Interviewer: The target is a STAS domain-containing protein from Micromonosporaceae, possibly just one domain of it: MRTRDDGTIVLQPHGEVGLDAAVELRQTLVHLVRRVRPCRLVVDLAEVTSLDDINAGTLVAIVPVADEHGVAVFLDNSPAGVADLLCACGVPQQRLRPLPA

The starting binder is a nanobody, numbered sequentially along its chain: EVQLVESGGGLVQAGDSLRLSCTASGRNFITATFAWFRQAPGKEREFVSVIRMILGRTDYADSVRGRFSISADSAKNTVYLQMNSLKPEDTAVYYCAVRSTWTPRLSPSESRYDHWGQGTQVTVSS

Folding the sequences together gives this model.
Amino acid sequence: MRTRDDGTIVLQPHGEVGLDAAVELRQTLVHLVRRVRPCRLVVDLAEVTSLDDINAGTLVAIVPVADEHGVAVFLDNSPAGVADLLCACGVPQQRLRPLPA
Amino acid sequence: EVQLVESGGGLVQAGDSLRLSCTASGRNFITATFAWFRQAPGKEREFVSVIRMILGRTDYADSVRGRFSISADSAKNTVYLQMNSLKPEDTAVYYCAVRSTWTPRLSPSESRYDHWGQGTQVTVSS
């Protein structure tokens, strides 16, 4: 994966991503996908300690929206519980890249 | 690598205005959060204001709310602190800080910020 000067933007949520974050997360992702439109958007989940169902749904739903705008979205480094939730919500496995070691 | 350069400090009189700038370099900062902190002589460093670069969400310490305004120019990777109605109590070294991670809430805690500038002195005389 190329994540430096190759047109990749990284969004790295930290900590609890609960219901109080739902509007801000959705607006942030939509802005990145529709207005900024990088070639690649990586959502790096390595430091997420919890993710509620609404925000998980937002992360899954942004993938096809991003494809429509030419933005490849990847959900990287999900901790096991978060990864299970994203899979259950229907994320394409190709977009869910594993947490190293 | 990531560098933050503050400017705009100086000596002013109570009631005056001053605008600080913080220019960041070394990467793309569109998803970053920037904050201003300040440290007066003999006191602990305290939170002043924060801005998330994307969508421009802001927050302020109670002591400056209504007098200070934080803003950003993402094309220039620059964050500003407009300080109006300055008081001698605002005298401090002002520091710019950045964190690359995204949080639902904007944090006033200095431990959350990865990189810091050198600081710029603001002195408000009566």

How does it sit?

Designer: All structures and outcomes here are computed, not measured. In CDR1, I30 touches the target's I9, while T31 hydrogen-bonds to the backbone of V10 and rests against L11 and L32. CDR2 lies along a target helix, with I54 and L55 against its side and R52 and R57 salt-bridged to its E24. In CDR3, W102 nestles among the target's L11, P13, E24 and L25, pairing backbones with Q12 and H14. T101, T103 and P104 make nearby contacts, and R105 forms a salt bridge with the target's D20.

Interviewer: The first step is I to V at position 54, which touches the target's T28, H31 and L32. Tell me whether it affects predicted binding.

Designer: It seems to: binding improves. Valine keeps those partners, and the binder's T31 and T101 add contacts with the target's V10 and H14, respectively. Perhaps the smaller side chain lets the loops settle closer. This becomes the reference, the best design so far, on which further mutations build.

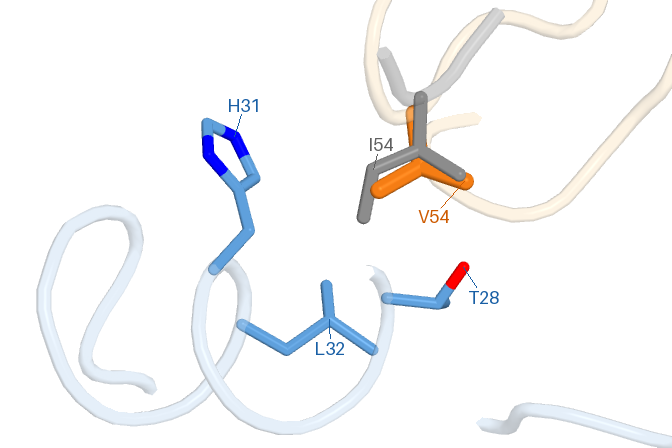
I to V at position 54 beside T28, H31 and L32, with the old side chain gray, the new one orange and target residues blue. These views use one predicted model apiece and draw its polar contacts as dashes; the text counts only contacts that most of the models share.

Interviewer: Next come T to I at 31, R to L at 52 and P to D at 104. The old residues meet the target's V10 backbone, E24 and A21, respectively. The predicted effect?

Designer: Negative, strongly. The model cannot place the binder reliably. Losing a hydrogen-bonding hydroxyl and a salt bridge could explain it, but no mutation is isolated.

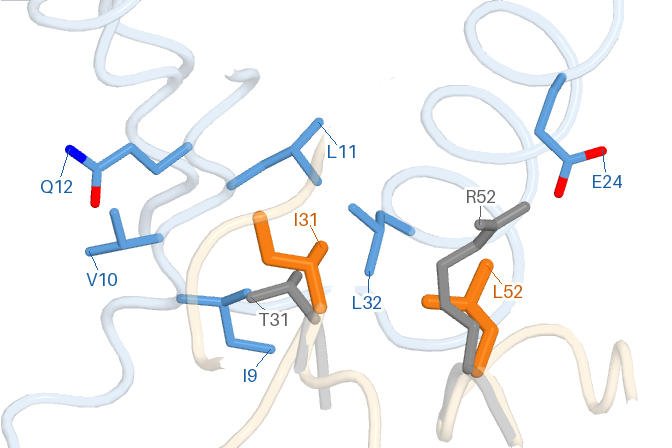
T to I at 31 and R to L at 52, overlaid on the earlier pose near the target's V10 and E24.

Interviewer: Take R to H at both 52 and 57, with R to N at 105. These arginines pair with the target's E24 and D20. Is the binder predicted to be stickier?

Designer: No, far less sticky, with no dependable pose. Removing so much positive charge opposite an acidic patch is the likely cause.

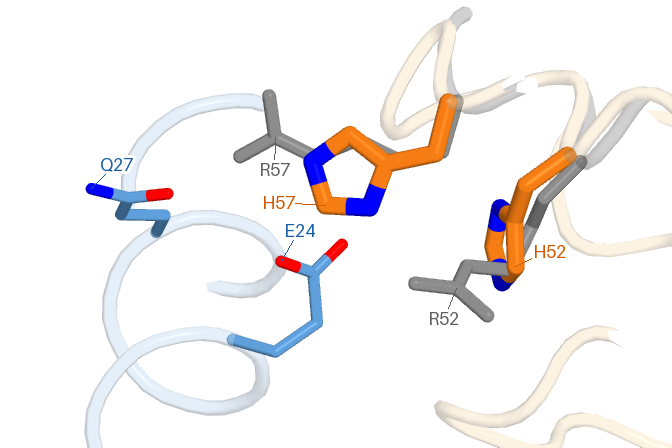
R to H at 52 and 57, overlaid on the earlier pose near the target's E24 and Q27.

Interviewer: Does P to N alone at 104, which rests on the target's A21, help or hurt the prediction?

Designer: It hurts. Asparagine touches the target's P13 and hydrogen-bonds to the H14 backbone, but the pose shifts and CDR1 loses I9 and V10. Proline's rigid ring probably holds CDR3 in a shape that suits both loops.

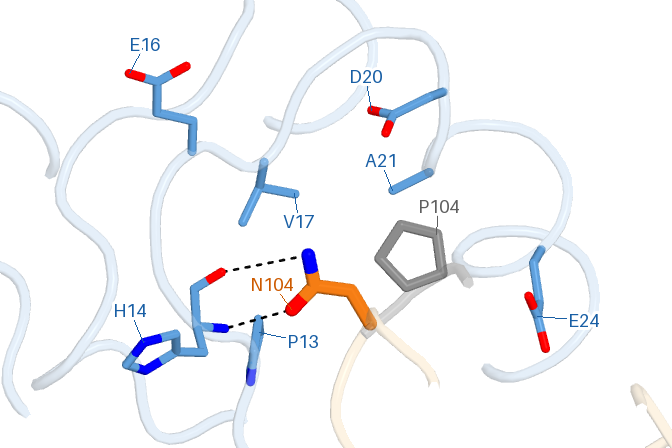
P to N at 104, with the target's P13, H14 and A21.

Interviewer: Now T to S at 31, which bonds to the target's V10 backbone and touches V10, L11 and L32. How does predicted binding rank against the reference?

Designer: Far below, and the placement becomes uncertain. Serine keeps the hydroxyl but lacks the methyl group, so threonine's branched shape and nonpolar contact appear important.

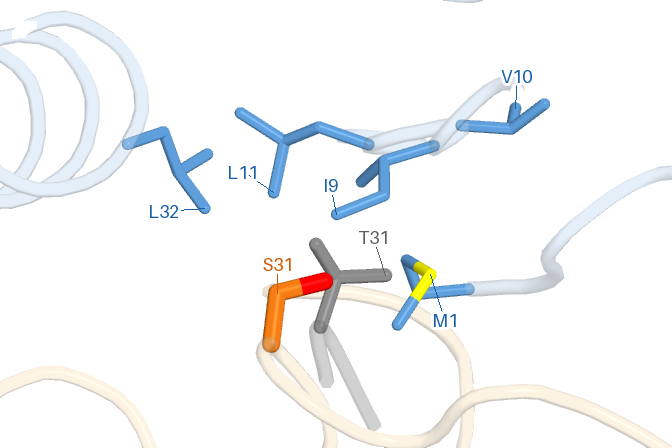
T to S at 31, with the target's V10, L11 and L32.

Interviewer: Tell me whether P to R at 108, a CDR3 position without lasting target contact, affects predicted binding.

Designer: It seems to: binding improves, and this is the new reference. Arginine makes no lasting contact either, so the contacts don't explain the gain.

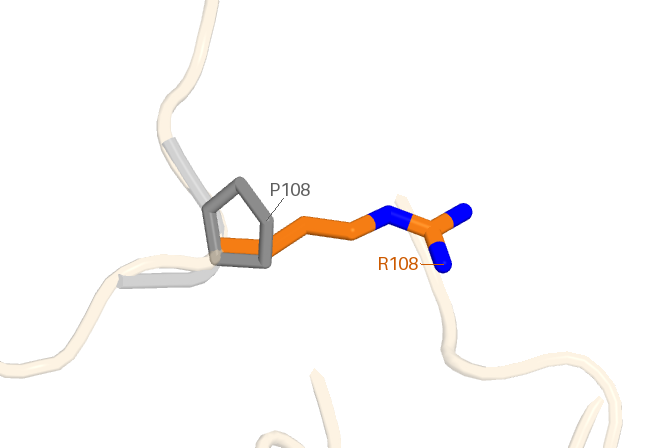
P to R at 108, with no target residue close enough to draw.

Interviewer: What about T to V at 31 with P to L at 104, replacing the residues at the target's V10 backbone and A21? What is the expected effect?

Designer: Very negative. Valine touches the target's M1, I9, L11 and L32, but the V10 hydrogen bond is gone. Leucine reaches V17 and A21, while the binder's R57 loses its bond to Q27. Extra nonpolar contact apparently doesn't compensate, though either mutation could be responsible.

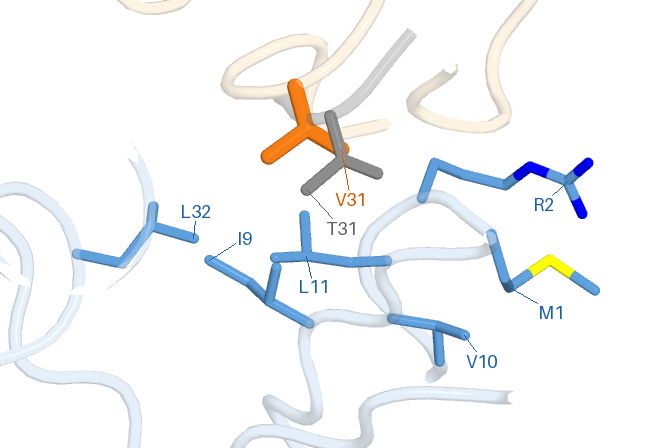
T to V at 31, with the target's I9, V10, L11 and L32.

Interviewer: Consider S to G at 100, which grazes the target's R2, with R to N at 105, the partner of its D20. Stickier in the model?

Designer: No, less sticky. Glycine only brushes M1, and asparagine only brushes D20. The lost salt bridge is a plausible cause, although glycine might also loosen the loop.

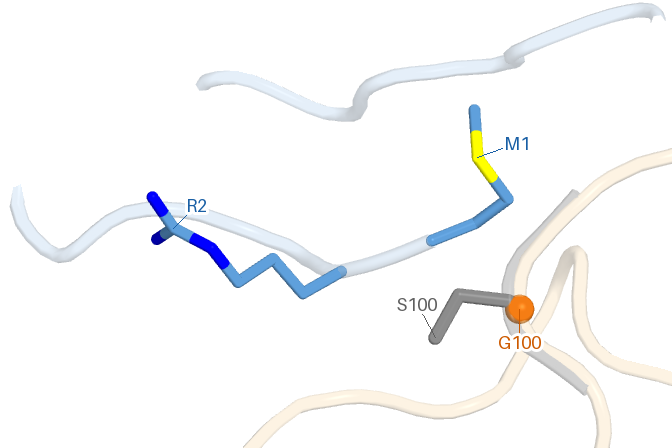
S to G at 100, near the target's M1 and R2.

Interviewer: This step combines R to W at 27, M to V at 53 and S to L at 100. R27 lies against the target's R2, S100 grazes it, and M53 has no regular partner. Is that predicted to help or hurt?

Designer: It helps, and all three carry forward. Tryptophan lies against R2, leucine grazes it, and V53 stays out of contact. The binder's V54 gains a backbone hydrogen bond to the target's H31, while T31 loses L32. Relieving repulsion between the arginines may contribute, but the credit can't be divided.

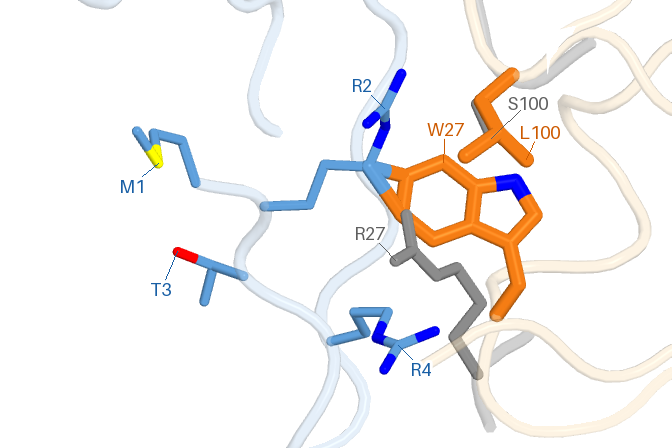
R to W at 27 and S to L at 100, near the target's M1 through R4.

Interviewer: Where does the model rank L to D at 55, which lies on the target's Q27, T28 and H31?

Designer: Far below the reference. Aspartate gives up those contacts and sits near the target's E24, and the binder's R52 and R57 lose their snug fit against that residue. Repulsion between the acids probably disturbs the patch.

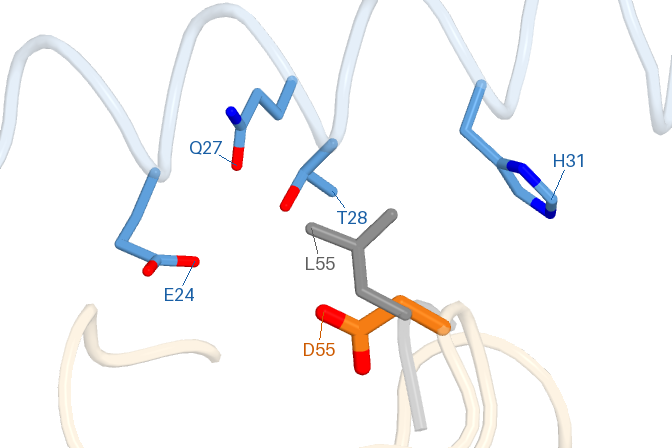
L to D at 55, with the target's E24, Q27, T28 and H31.

Interviewer: Next are G to L at 26, R to W at 57 and L to Y at 100. G26 has no regular partner, R57 bonds to the target's E24 and Q27, and L100 grazes R2. Tell me whether predicted binding changes.

Designer: It seems to: binding weakens. Tryptophan leans on E24 and Q27 without the salt bridge or hydrogen bond, and the other two make no lasting contact. A bulky ring may suit this polar spot poorly, but it isn't tested alone.

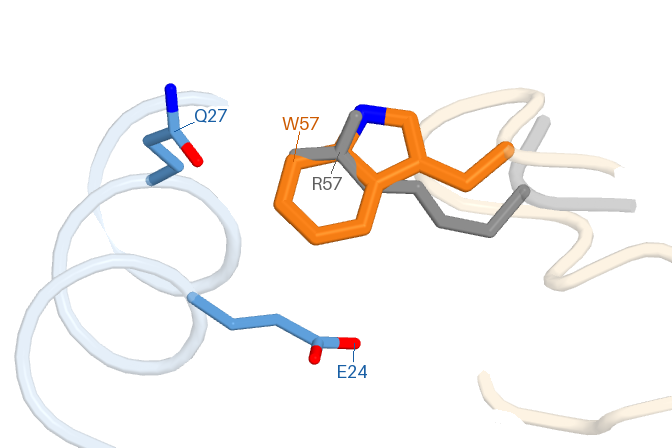
R to W at 57, with the target's E24 and Q27.

Interviewer: What is the predicted effect of N to W at 28, which lightly touches the target's T3, T8, I9 and V10?

Designer: Neutral, so the reference stays. Tryptophan just skims M1, seemingly trading one marginal contact for another.

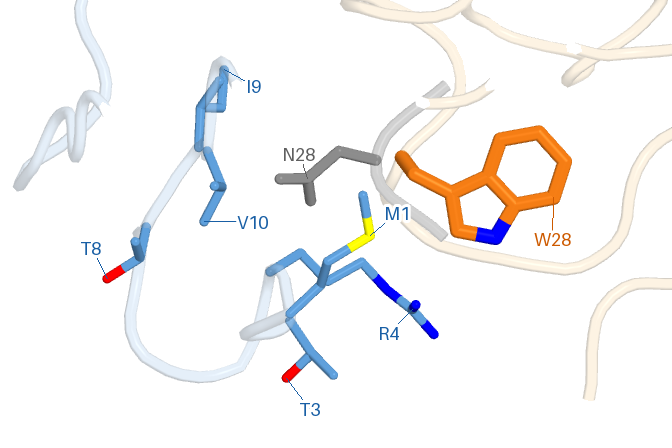
N to W at 28, near the target's M1, T3 and V10.

Interviewer: Do L to F at 55 and R to Y at 57 make it stickier in the model? The leucine covers the target's Q27, T28 and H31, and the arginine bonds to E24 and Q27.

Designer: No, much less sticky. Phenylalanine keeps leucine's partners and tyrosine bonds to Q27, but the salt bridge from 57 disappears, and the binder's V54 loses T28. Two rings may crowd the helix.

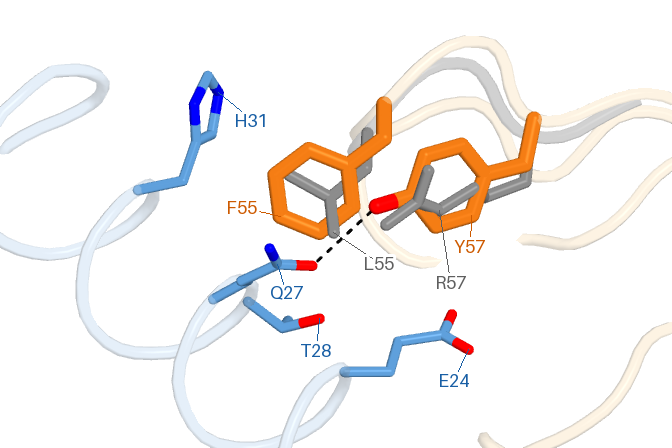
L to F at 55 and R to Y at 57, with the target's E24, Q27, T28 and H31.

Interviewer: Neither old residue has a regular target partner in A to R at 32 and T to S at 33. Is the pair expected to help or hurt?

Designer: It helps, and becomes the reference. The new residues also stay out of contact, but the binder's N28 and T31 now rest against the target's V10, and T31 regains L32. The pair may adjust how CDR1 sits.

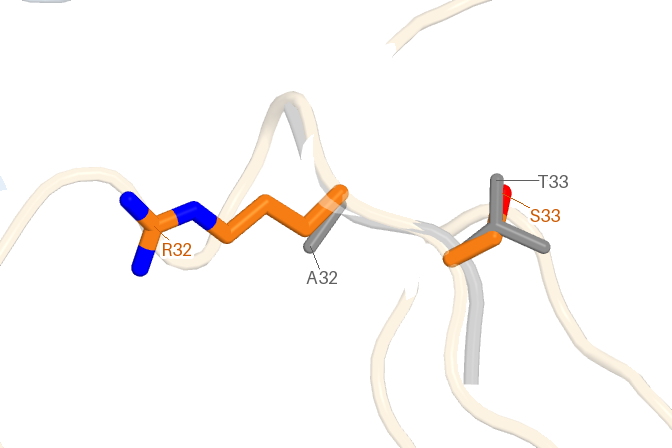
A to R at 32 and T to S at 33, with no target residue close enough to draw.

Interviewer: How does R to T at 112, which brushes the target's H14, rank in predicted binding?

Designer: Level with the reference, so it isn't kept. The faint contact vanishes and presumably contributed little.

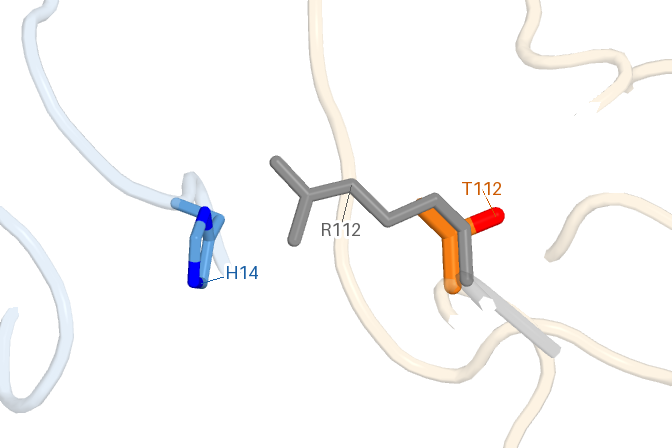
R to T at 112, near the target's H14.

Interviewer: Take F to D at 29, R to G at 52 and L to S at 55. F29 has no regular partner, R52 pairs with the target's E24, and L55 covers Q27, T28 and H31. Tell me whether predicted binding changes.

Designer: It seems to: binding weakens sharply, and no trustworthy pose emerges. CDR2 loses much of what it presents to the helix, and F29 may also support CDR1 from within.

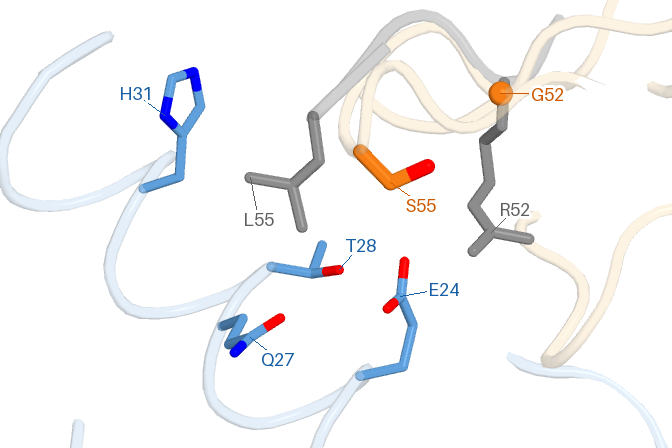
L to S at 55 and R to G at 52, overlaid on the earlier pose near the target's E24, Q27, T28 and H31.

Interviewer: What is the predicted effect of T to N at 101, which touches the target's Q12 and H14?

Designer: Neutral, and the reference stays. Asparagine keeps both and adds hydrogen bonds to the target's H14 and E47. These may merely replace bonds to water.

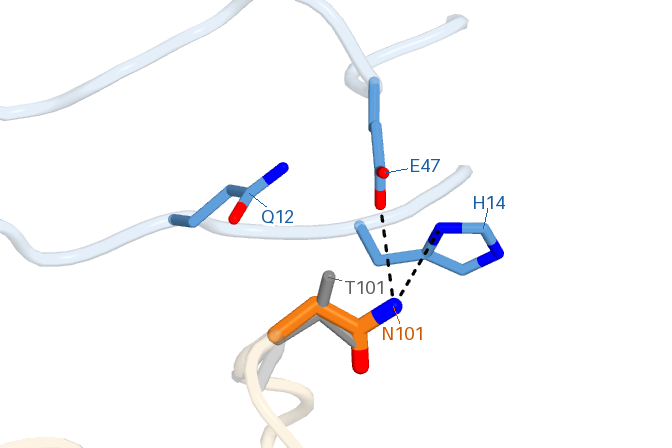
T to N at 101, with the target's Q12, H14 and E47.

Interviewer: Does R to I alone at 52, the partner of the target's E24, make the modelled binder stickier?

Designer: No, less sticky. Isoleucine makes no lasting contact, and the binder's L55 trades Q27 and H31 for E24. This isolates position 52, suggesting that its salt bridge helps align CDR2.

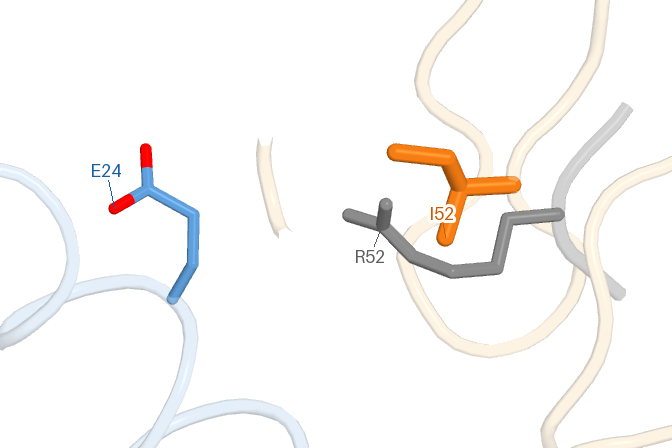
R to I at 52, with the target's E24.

Interviewer: Then there is L to Q at 55, on the target's Q27, T28 and H31, with R to H at 57, bonded to E24 and Q27. Does the model say it helps or hurts?

Designer: Neither, so it isn't kept. Glutamine still touches Q27 and H31, and histidine hydrogen-bonds to E24. With the binder's R52 intact, neutral polar residues can apparently stand in here.

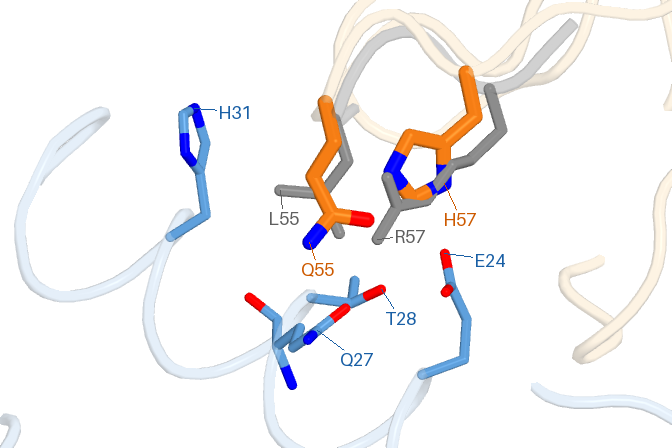
L to Q at 55 and R to H at 57, with the target's E24, Q27, T28 and H31.

Interviewer: Which design comes out best?

Designer: The one carrying W27, R32, S33, V53, V54, L100 and R108. Its predicted binding is far better than the start's, and its modelled interface is confident. W27 now lies against the target's T3, R4 and V10, and N28 joins T31 in bonding to the V10 backbone.

Its sequence is: EVQLVESGGGLVQAGDSLRLSCTASGWNFITRSFAWFRQAPGKEREFVSVIRVVLGRTDYADSVRGRFSISADSAKNTVYLQMNSLKPEDTAVYYCAVRLTWTPRLSRSESRYDHWGQGTQVTVSS

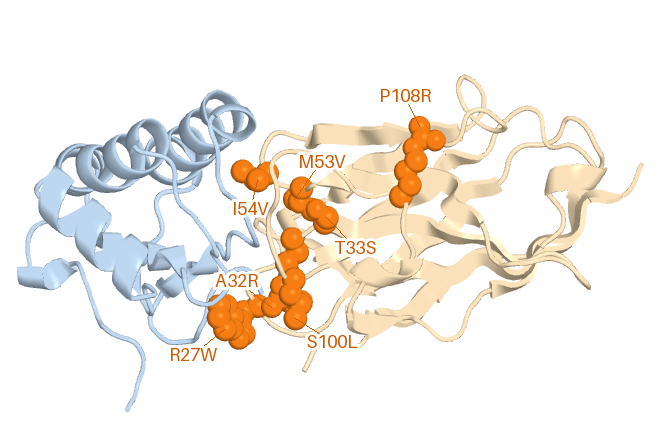
The final complex, with the target pale blue, the binder pale orange and side chains that differ from the start as orange spheres.

Interviewer: What does this target want from a binder?

Designer: Along the target's strand, the predictions favor threonine at binder position 31, offering both a hydroxyl and a methyl group. Tryptophan at 27 sits well nearby, though it is never tested alone.

Along the helix, they favor arginine at 52 facing E24, a compact valine at 54, and leucine at 55 with arginine at 57, although glutamine and histidine together do about as well.

In CDR3, they favor proline at 104 and probably arginine at 105 facing D20. W102 is central to the modelled interface, but no step varies it. Positions without direct contact, such as 108 and the pair at 32 and 33, can also improve predicted binding.

The predictions argue against an acid at 55, stripping positive charge opposite E24 and D20, and probably large aromatic rings at 57. An added hydrogen bond is no guarantee of a gain, especially if it pulls another loop off the target.